Designing a nanobody against an HPt domain protein

The target, an HPt domain-containing protein from Rhodospirillales: MPQPPPSPSEPPPANATPCDREILDMEPMLRNFGGPGPTVTMLYALFLENADELSRVLNERLALGDLDGVRLAAHSAAGAARTAGAGRVADLFGSVEEAALRGDAAVMRRDAAALDRALADVKILIARI

The starting nanobody: QVQLQESGGGLVQAGGSLRLSCAASGRFESLLNMAWFRQTPGKEREFVAAILIIIGRTLYADSVKGRLTISRGNAKNTVSLQMNVLKPDDTAVYYCAALVAGPSGAEIYWGQGTQVTVSS

This is the structural model for those sequences.
């Protein structure tokens, strides 16, 4: 789908290119808590700590061949990411969850490996607020 | 659905202690985080402390470090906030919040709040 052309002299908002909103949609969090500030910063820190931990658990379970453990960690992390507005991270965790259900080790490893960069991209956007 | 029940609020003199508790009940697949927020009239809700339930990692607002401690409670799906060396500035309604994993993803639930009043 072609997008409308941007205004010639106006860059996108600092927090919202089309790619950036796919990485982290900040609008619901900012609206619910009155814009940028310490509370929003701490909520994103909480999300990142939770996502990092669930990624570690997921990788430990994957190394042990514990597919149910992979599925559970991925399911929980996908939900948390969707709530935070981190759509790409949520999609990766969701793909790992589905791959664990069908025993697709190659997809599990590929998409679990992609989580580090996807989370780093979220961190970059959070740092801009 | 998920319900959060706070308890332990009350009136205490400055320098005193209180222990708040919050219990999560209802239907959910897993409890991911529990947290405390506080709010004084006319101000936005302020983060106080959180615990990542799976690993027990804790986070604190700078204003409460060293005085308040969040920990797992003795009962299932319960957290506590031990509040020491309380100051009048700690007077607020304290809200428990939980990030809960369910069938359609994770959602945030809030308790009704419990009043903490610290007198000079």
């Amino acid at each position: 789908m072609p997008q409308p052309p941007p205004s010639p002299s106006e860059p996108p908002p600092a927090n919202a290119t089309p790619c950036d909103r796919e990485i982290l949609d900040m609008e619901p969090m900012l609206r619910n808590f009155g814009g940028p500030g310490p509370t929003v910063t701490m909520l994103y820190a909480l999300f990142l700590e939770n996502a990092d931990e669930l990624s570690r658990v997921l990788n430990e379970r994957l190394a042990l061949g514990d597919l149910d453990g992979v599925r559970l960690a991925a399911h929980s992390a996908a939900g948390a990411a969707r709530t935070a507005g981190a759509g790409r991270v949520a999609d990766l965790f969701g793909s790992v969850e589905e791959a664990a259900l069908r025993g697709d080790a190659a997809v599990m490893r590929r998409d679990a490996a992609a989580l580090d960069r996807a989370l780093a991209d979220v961190k970059i956007l959070i740092a801009r607020i | 659905q998920v319900q959060l029940q706070e308890s332990g609020g009350g009136l205490v003199q400055a320098g005193g202690s209180l222990r708040l508790s919050c219990a999560a009940s209802g239907r959910f697949e897993s409890l991911l985080n529990m947290a405390w927020f506080r709010q004084t009239p006319g101000k936005e809700r302020e983060f106080v402390a959180a615990i990542l339930i799976i690993i027990g990692r804790t986070l604190y607002a700078d204003s409460v470090k060293g005085r308040l401690t969040i920990s797992r409670g003795n009962a299932k799906n319960t957290v506590s906030l031990q509040m020491n060396v309380l100051k009048p500035d700690d007077t607020a309604v304290y809200y428990c919040a939980a990030l809960v994993a369910g069938p359609s993803g994770a959602e945030i639930y809030w308790g009704q709040g419990t009043q903490v009043t610290v007198s000079s």

The site was almost entirely helical. One stretch of the target offered hydrophobic Met42, Leu43 and Leu46, followed by polar Glu49, Asn50 and Glu53. Another ran from Arg71 to Thr83, through His75, Ser76 and the small Gly79 and Ala80.

All structures and binding outcomes here were computed from models, not measured. Residues are numbered sequentially along each chain, not by an antibody scheme. Each variant was built on and compared with the working design, the best so far.

1. The first variant put arginine in place of the binder's Asn33 in CDR1 and alanine in place of Leu59 in CDR2. Both old residues lay against target Leu46. Predicted binding was reduced, and no reliable pose emerged. Adding a charge beside that leucine while trimming its hydrophobic cover may have been costly.

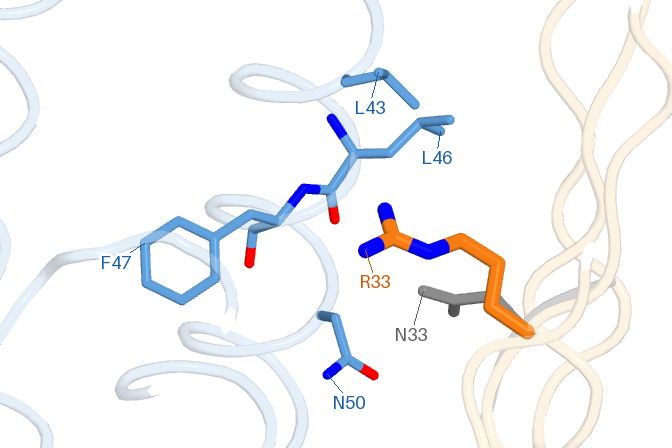
Arginine in place of binder Asn33 near target Leu43, Leu46 and Asn50, with the old side chain gray, the new one orange and the target's residues blue. Each close-up shows one of several predicted models, with close polar atoms joined by dashes; the discussion ignores those that don't recur across predictions.

2. In CDR2, phenylalanine went in place of Ile54, which grazed target Leu54, and serine in place of Arg57, which formed a salt bridge with target Glu49. The pair was computed to be unfavorable. With no dependable model of the complex, the effects of added bulk and lost charge could not be separated.

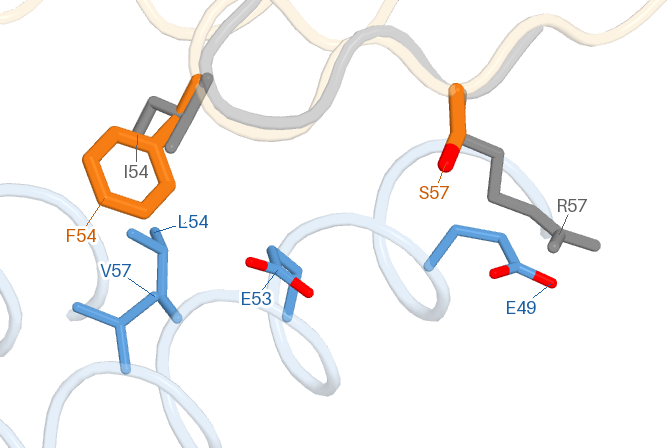
Phenylalanine in place of binder Ile54 and serine in place of Arg57, laid onto the earlier design's pose beside target Glu49, Glu53 and Leu54.

3. Next came glutamate in place of CDR2's Ala50, which rested on target Leu46, and serine in place of CDR3's Pro103, which brushed target His75. Predicted binding was reduced, leaving the pose uncertain. A carboxylate would plausibly sit poorly between Leu46 and the acidic Glu49.

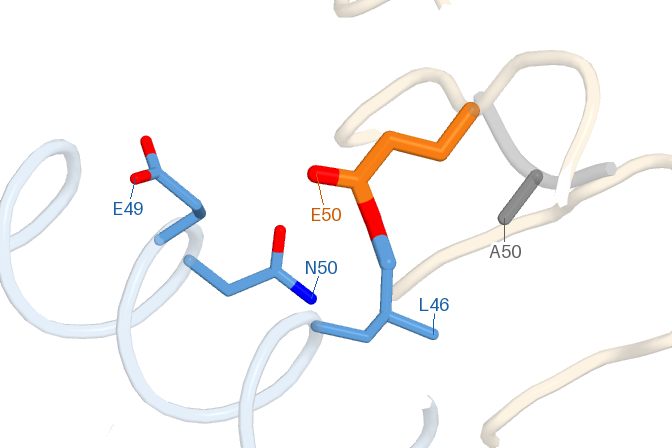
Glutamate in place of binder Ala50, near target Leu46, Glu49 and Asn50.

4. CDR2 received asparagine in place of Leu52, which contacted target Leu46, Glu49 and Asn50, and arginine in place of Ile55, which contacted Glu53. CDR3 received glycine in place of Pro103, near target His75, and tyrosine in place of Ile108, on Thr83. Predicted binding improved, making this the working design. Asn52 hydrogen-bonded to target Asn50, and Arg55 formed a salt bridge with Glu53 despite the target's nearby Arg56. The CDR3 positions kept their contacts. Matching polar residues to a polar surface probably helped.

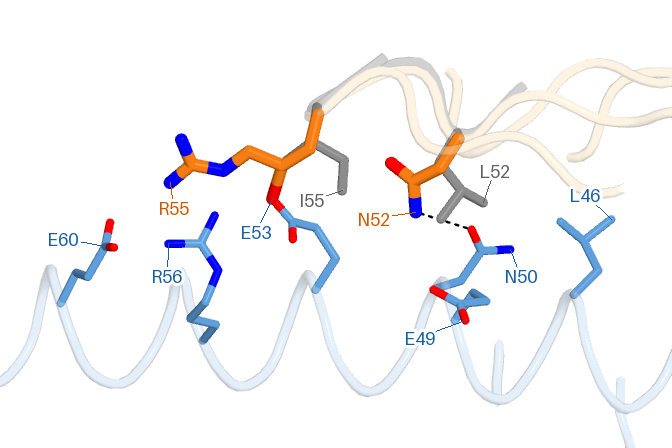
Asparagine in place of binder Leu52 and arginine in place of Ile55, with target Glu49, Asn50, Glu53 and Arg56.

5. This variant had methionine in place of the binder's Ser30, leucine in place of Ile54 and aspartate in place of Ala101. The serine had hydrogen-bonded to target Ser76, the isoleucine had touched Glu53 and Leu54, and the alanine had touched Ser76. The set was computed to be favorable and was kept. Met30 reached target Leu54 and Leu72, Asp101 took over hydrogen bonding to Ser76, and the new leucine stayed on Glu53. The added hydrophobic contact may have outweighed a lost backbone bond from binder Gly102 to target His75.

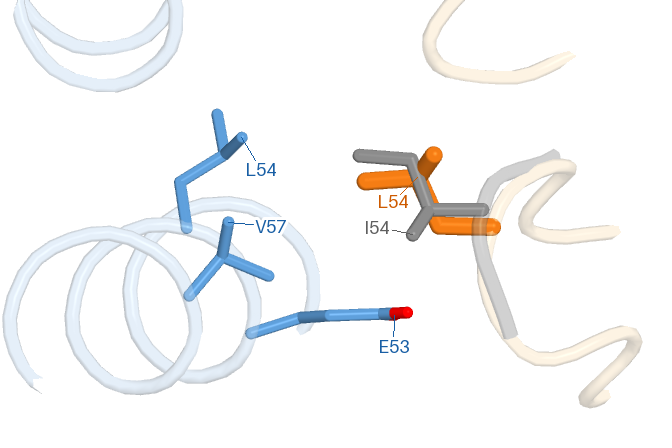
Leucine in place of binder Ile54, beside target Glu53, Leu54 and Val57.

6. Serine went in place of both Leu32, which sat on target Leu54, and Arg57, the partner of target Glu49. Phenylalanine went in place of both Leu59, on target Ala45 and Leu46, and Leu99, which skimmed target Asn50 and Ala80. Predicted binding was greatly reduced. No trustworthy pose remained to show why.

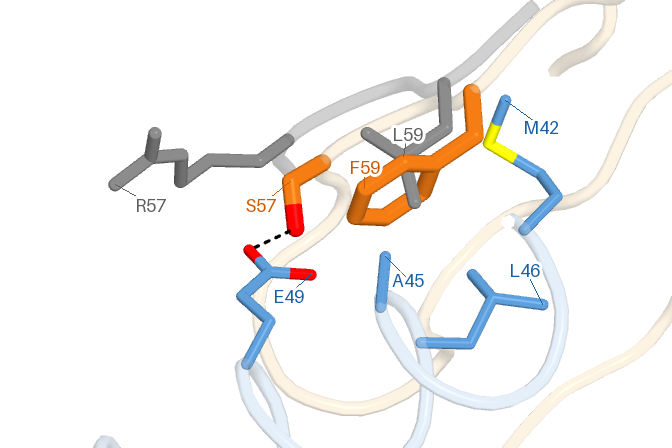
Phenylalanine in place of binder Leu59 and serine in place of Arg57, near target Met42, Ala45, Leu46 and Glu49.

7. The binder then took serine in place of Glu29, tyrosine in place of both Leu32 and Leu54, and isoleucine in place of Tyr108. The old residues had touched target Leu72, Leu54, Glu53 and Thr83, respectively. The combination was computed to be strongly unfavorable and could not be placed with confidence. Two new rings may have crowded the interface, but this remained conjecture.

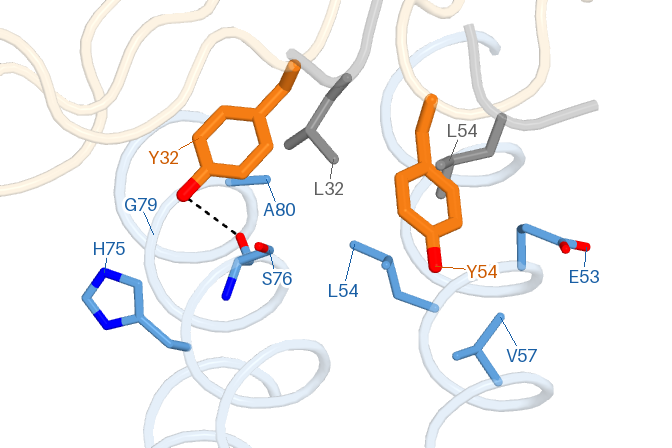
Tyrosine in place of binder Leu32 and Leu54, with target Glu53, Leu54, Ser76 and Ala80.

8. Isoleucine in place of Met30, which lay on target Leu54 and Leu72, was paired with serine in place of Arg57, still bridged to target Glu49. Predicted binding improved, and both changes were carried forward. Ile30 only brushed target Ser76, while Ser57 hydrogen-bonded to Glu49. These contacts did not explain the gain, but the salt bridge appeared dispensable, so serine alone was unlikely to account for variants 2 and 6.

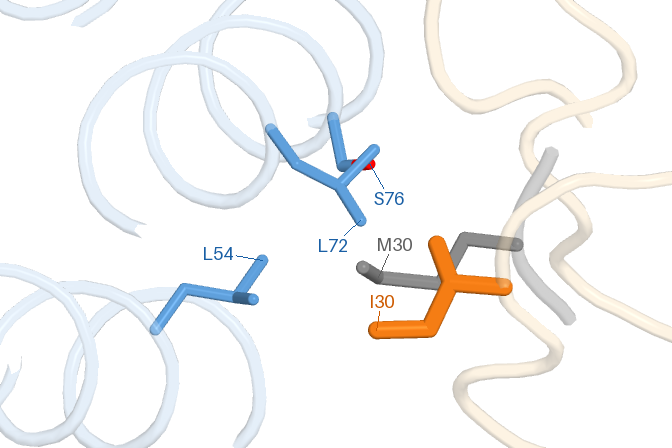
Isoleucine in place of binder Met30, near target Leu54, Leu72 and Ser76.

9. Methionine went in place of Ile30, near target Ser76, and threonine in place of Ser57, bonded to target Glu49. CDR3 took aspartate in place of Ser104 and lysine in place of Glu107, which had grazed target His75 and Thr83, respectively. Computed to be favorable, this became the working design. Met30 covered target Leu54, Leu72 and Ser76, Thr57 kept the hydrogen bond, and the new charges made little contact. Binder Leu32, through its backbone, and Asn33 gained hydrogen bonds to target Asn50, and the two chains' Leu54 residues met. A closer fit around CDR1 was a plausible cause.

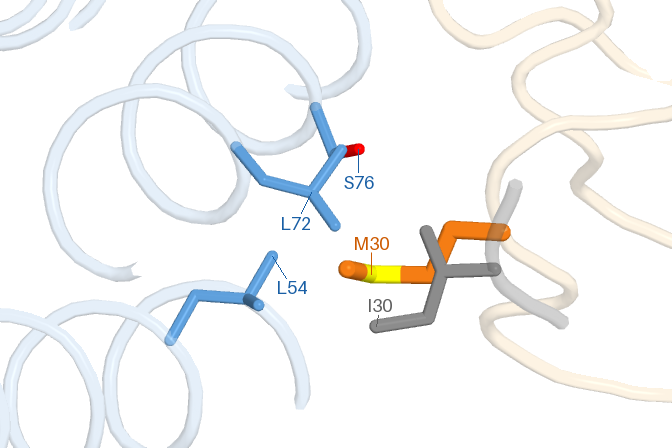
Methionine in place of binder Ile30, with target Leu54, Leu72 and Ser76.

10. Here the binder had tryptophan in place of Ile53 and alanine in place of Val100, neither of which had steady target contact, and aspartate in place of Gly105, which skimmed target His75 and Gly79. Predicted binding improved, and all were retained. Asp105 settled on Gly79 and formed a salt bridge with target Arg82. That was the likeliest explanation, since Trp53 and Ala100 still made no steady contact, though they could have shaped the loops.

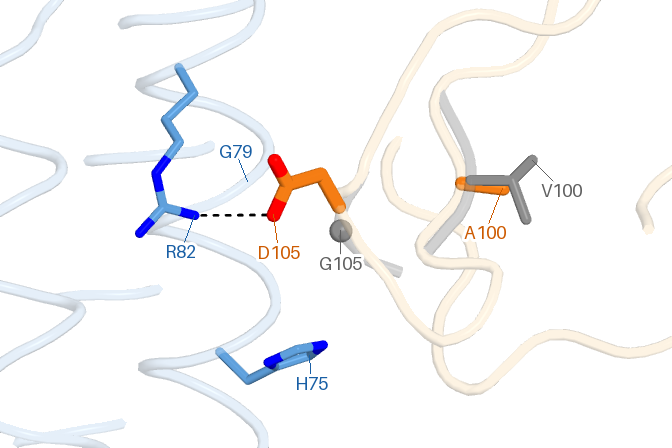
Aspartate in place of binder Gly105 and alanine in place of Val100, near target His75, Gly79 and Arg82.

11. Tyrosine went in place of Leu32, which touched target Leu54 and bonded through its backbone to Asn50, and phenylalanine in place of Leu59, on target Ala45 and Leu46. Predicted binding was essentially unchanged, so the working design stood. Tyr32 contacted target Asn50, Ser76 and Ala80 and hydrogen-bonded to the Ser76 backbone, while Phe59 spread onto Met42 and Glu49. However, binder Glu29 and Met30 lost their contacts with the target's leucines, so gains and losses may have cancelled.

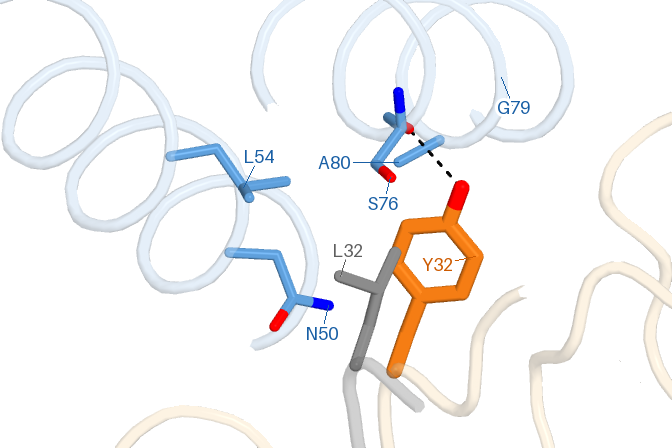
Tyrosine in place of binder Leu32, among target Asn50, Leu54, Ser76 and Ala80.

12. Phenylalanine in place of Asn33, which touched target Leu46 and hydrogen-bonded to Asn50, came with glutamate in place of Leu99, loosely beside target Asn50 and Ala80. The pair was computed to be favorable and was adopted. Phe33 lay on Leu46 and Glu99 on Ala80, although binder Ala106 left Ala80 and Tyr108 left target Leu43. A ring plausibly covered Leu46 better than an amide, but neither change was tested alone.

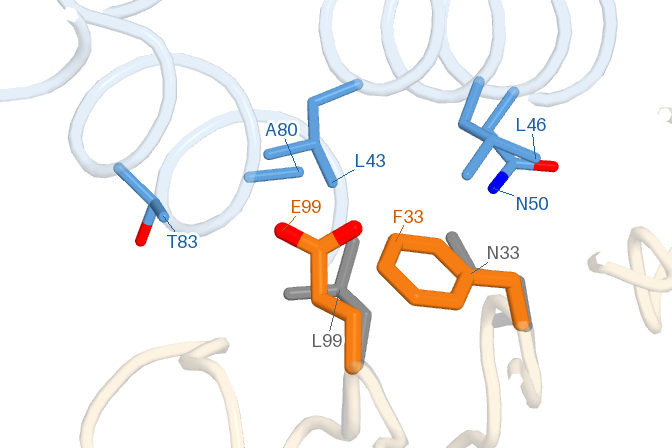
Phenylalanine in place of binder Asn33 and glutamate in place of Leu99, with target Leu46, Asn50 and Ala80.

13. Threonine went in place of Met30, which spanned target Leu54, Leu72 and Ser76, and histidine in place of Arg55, on target Glu53. Predicted binding was reduced. Thr30 hydrogen-bonded to Ser76 but reached neither leucine, His55 stayed on Glu53, and binder Asp101 gained a bond to target His75. Lost hydrophobic contact or weaker positive charge could have been responsible, though variant 8 had improved without the methionine.

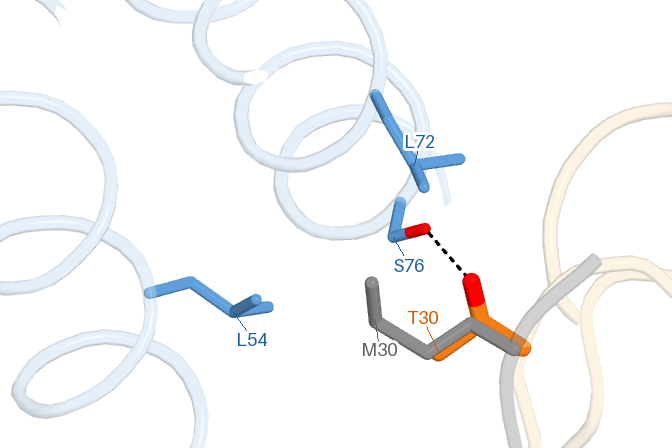
Threonine in place of binder Met30, beside target Leu54, Leu72 and Ser76.

14. CDR1 took histidine in place of Glu29, which by now bridged to target Arg71 and touched Leu72, and asparagine in place of Phe33, on target Leu46. The result was computed to be strongly unfavorable. His29 found no steady contact. Asn33 touched Leu46 and bonded to target Asn50, but binder Leu32 lost its bond there and Glu99 left target Ala80. Since asparagine had served in earlier working designs, the lost salt bridge probably contributed too.

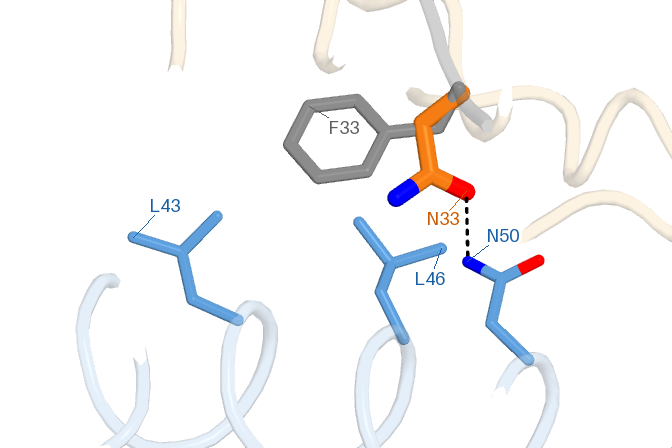
Asparagine in place of binder Phe33, near target Leu43, Leu46 and Asn50.

15. Lysine went in place of the binder's Leu54, which touched target Asn50, Glu53 and Leu54, and glutamate in place of Tyr108, on target Phe33 and Thr83. Predicted binding was sharply reduced, with no convincing pose. Both changes put charge where hydrophobic surfaces had met, a likely penalty.

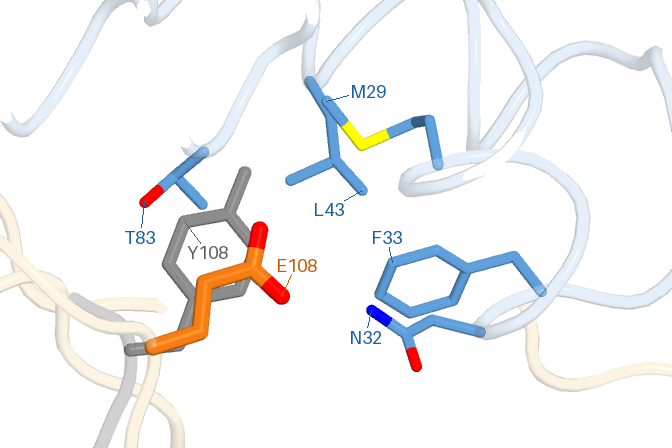
Glutamate in place of binder Tyr108, with target Phe33, Leu43 and Thr83.

The best design was variant 12, with predicted binding greatly improved over the start and a confidently modelled interface: QVQLQESGGGLVQAGGSLRLSCAASGRFEMLLFMAWFRQTPGKEREFVAAINWLRGTTLYADSVKGRLTISRGNAKNTVSLQMNVLKPDDTAVYYCAAEADGGDDAKYYWGQGTQVTVSS

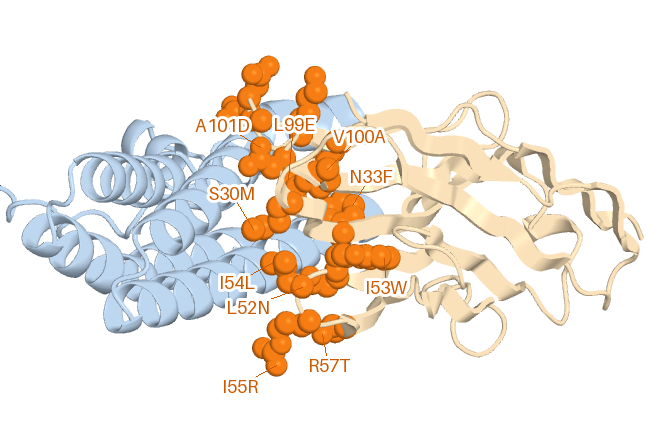
The final complex, with the target pale blue, the binder pale orange and the side chains that differ from the start as orange spheres.

For this target, the predictions favor a hydrophobic center with matched polar contacts around it. Binder Phe33, Ala50 and Leu59 covered target Leu46, while Tyr108 and the framework's Phe37, Phe47 and Trp110 covered the patch around target Phe33, Thr39, Met42 and Leu43. Binder Met30 and Leu54 met the target's Leu54, with the methionine also reaching Leu72.

Around that center, the models favor acidic binder residues at 29 and 105, facing target Arg71 and Arg82, and aspartate at 101 for Ser76. Along target Glu49, Asn50 and Glu53, they favor asparagine at binder position 52, arginine at 55 and a small hydroxyl-bearing residue at 57.

They argue against charges at binder positions 33, 50, 54 and 108, and against giving up Glu29, while larger rings at 32 and 59 brought no net gain. Because changes always came in groups, these preferences remain inferences about predicted binding.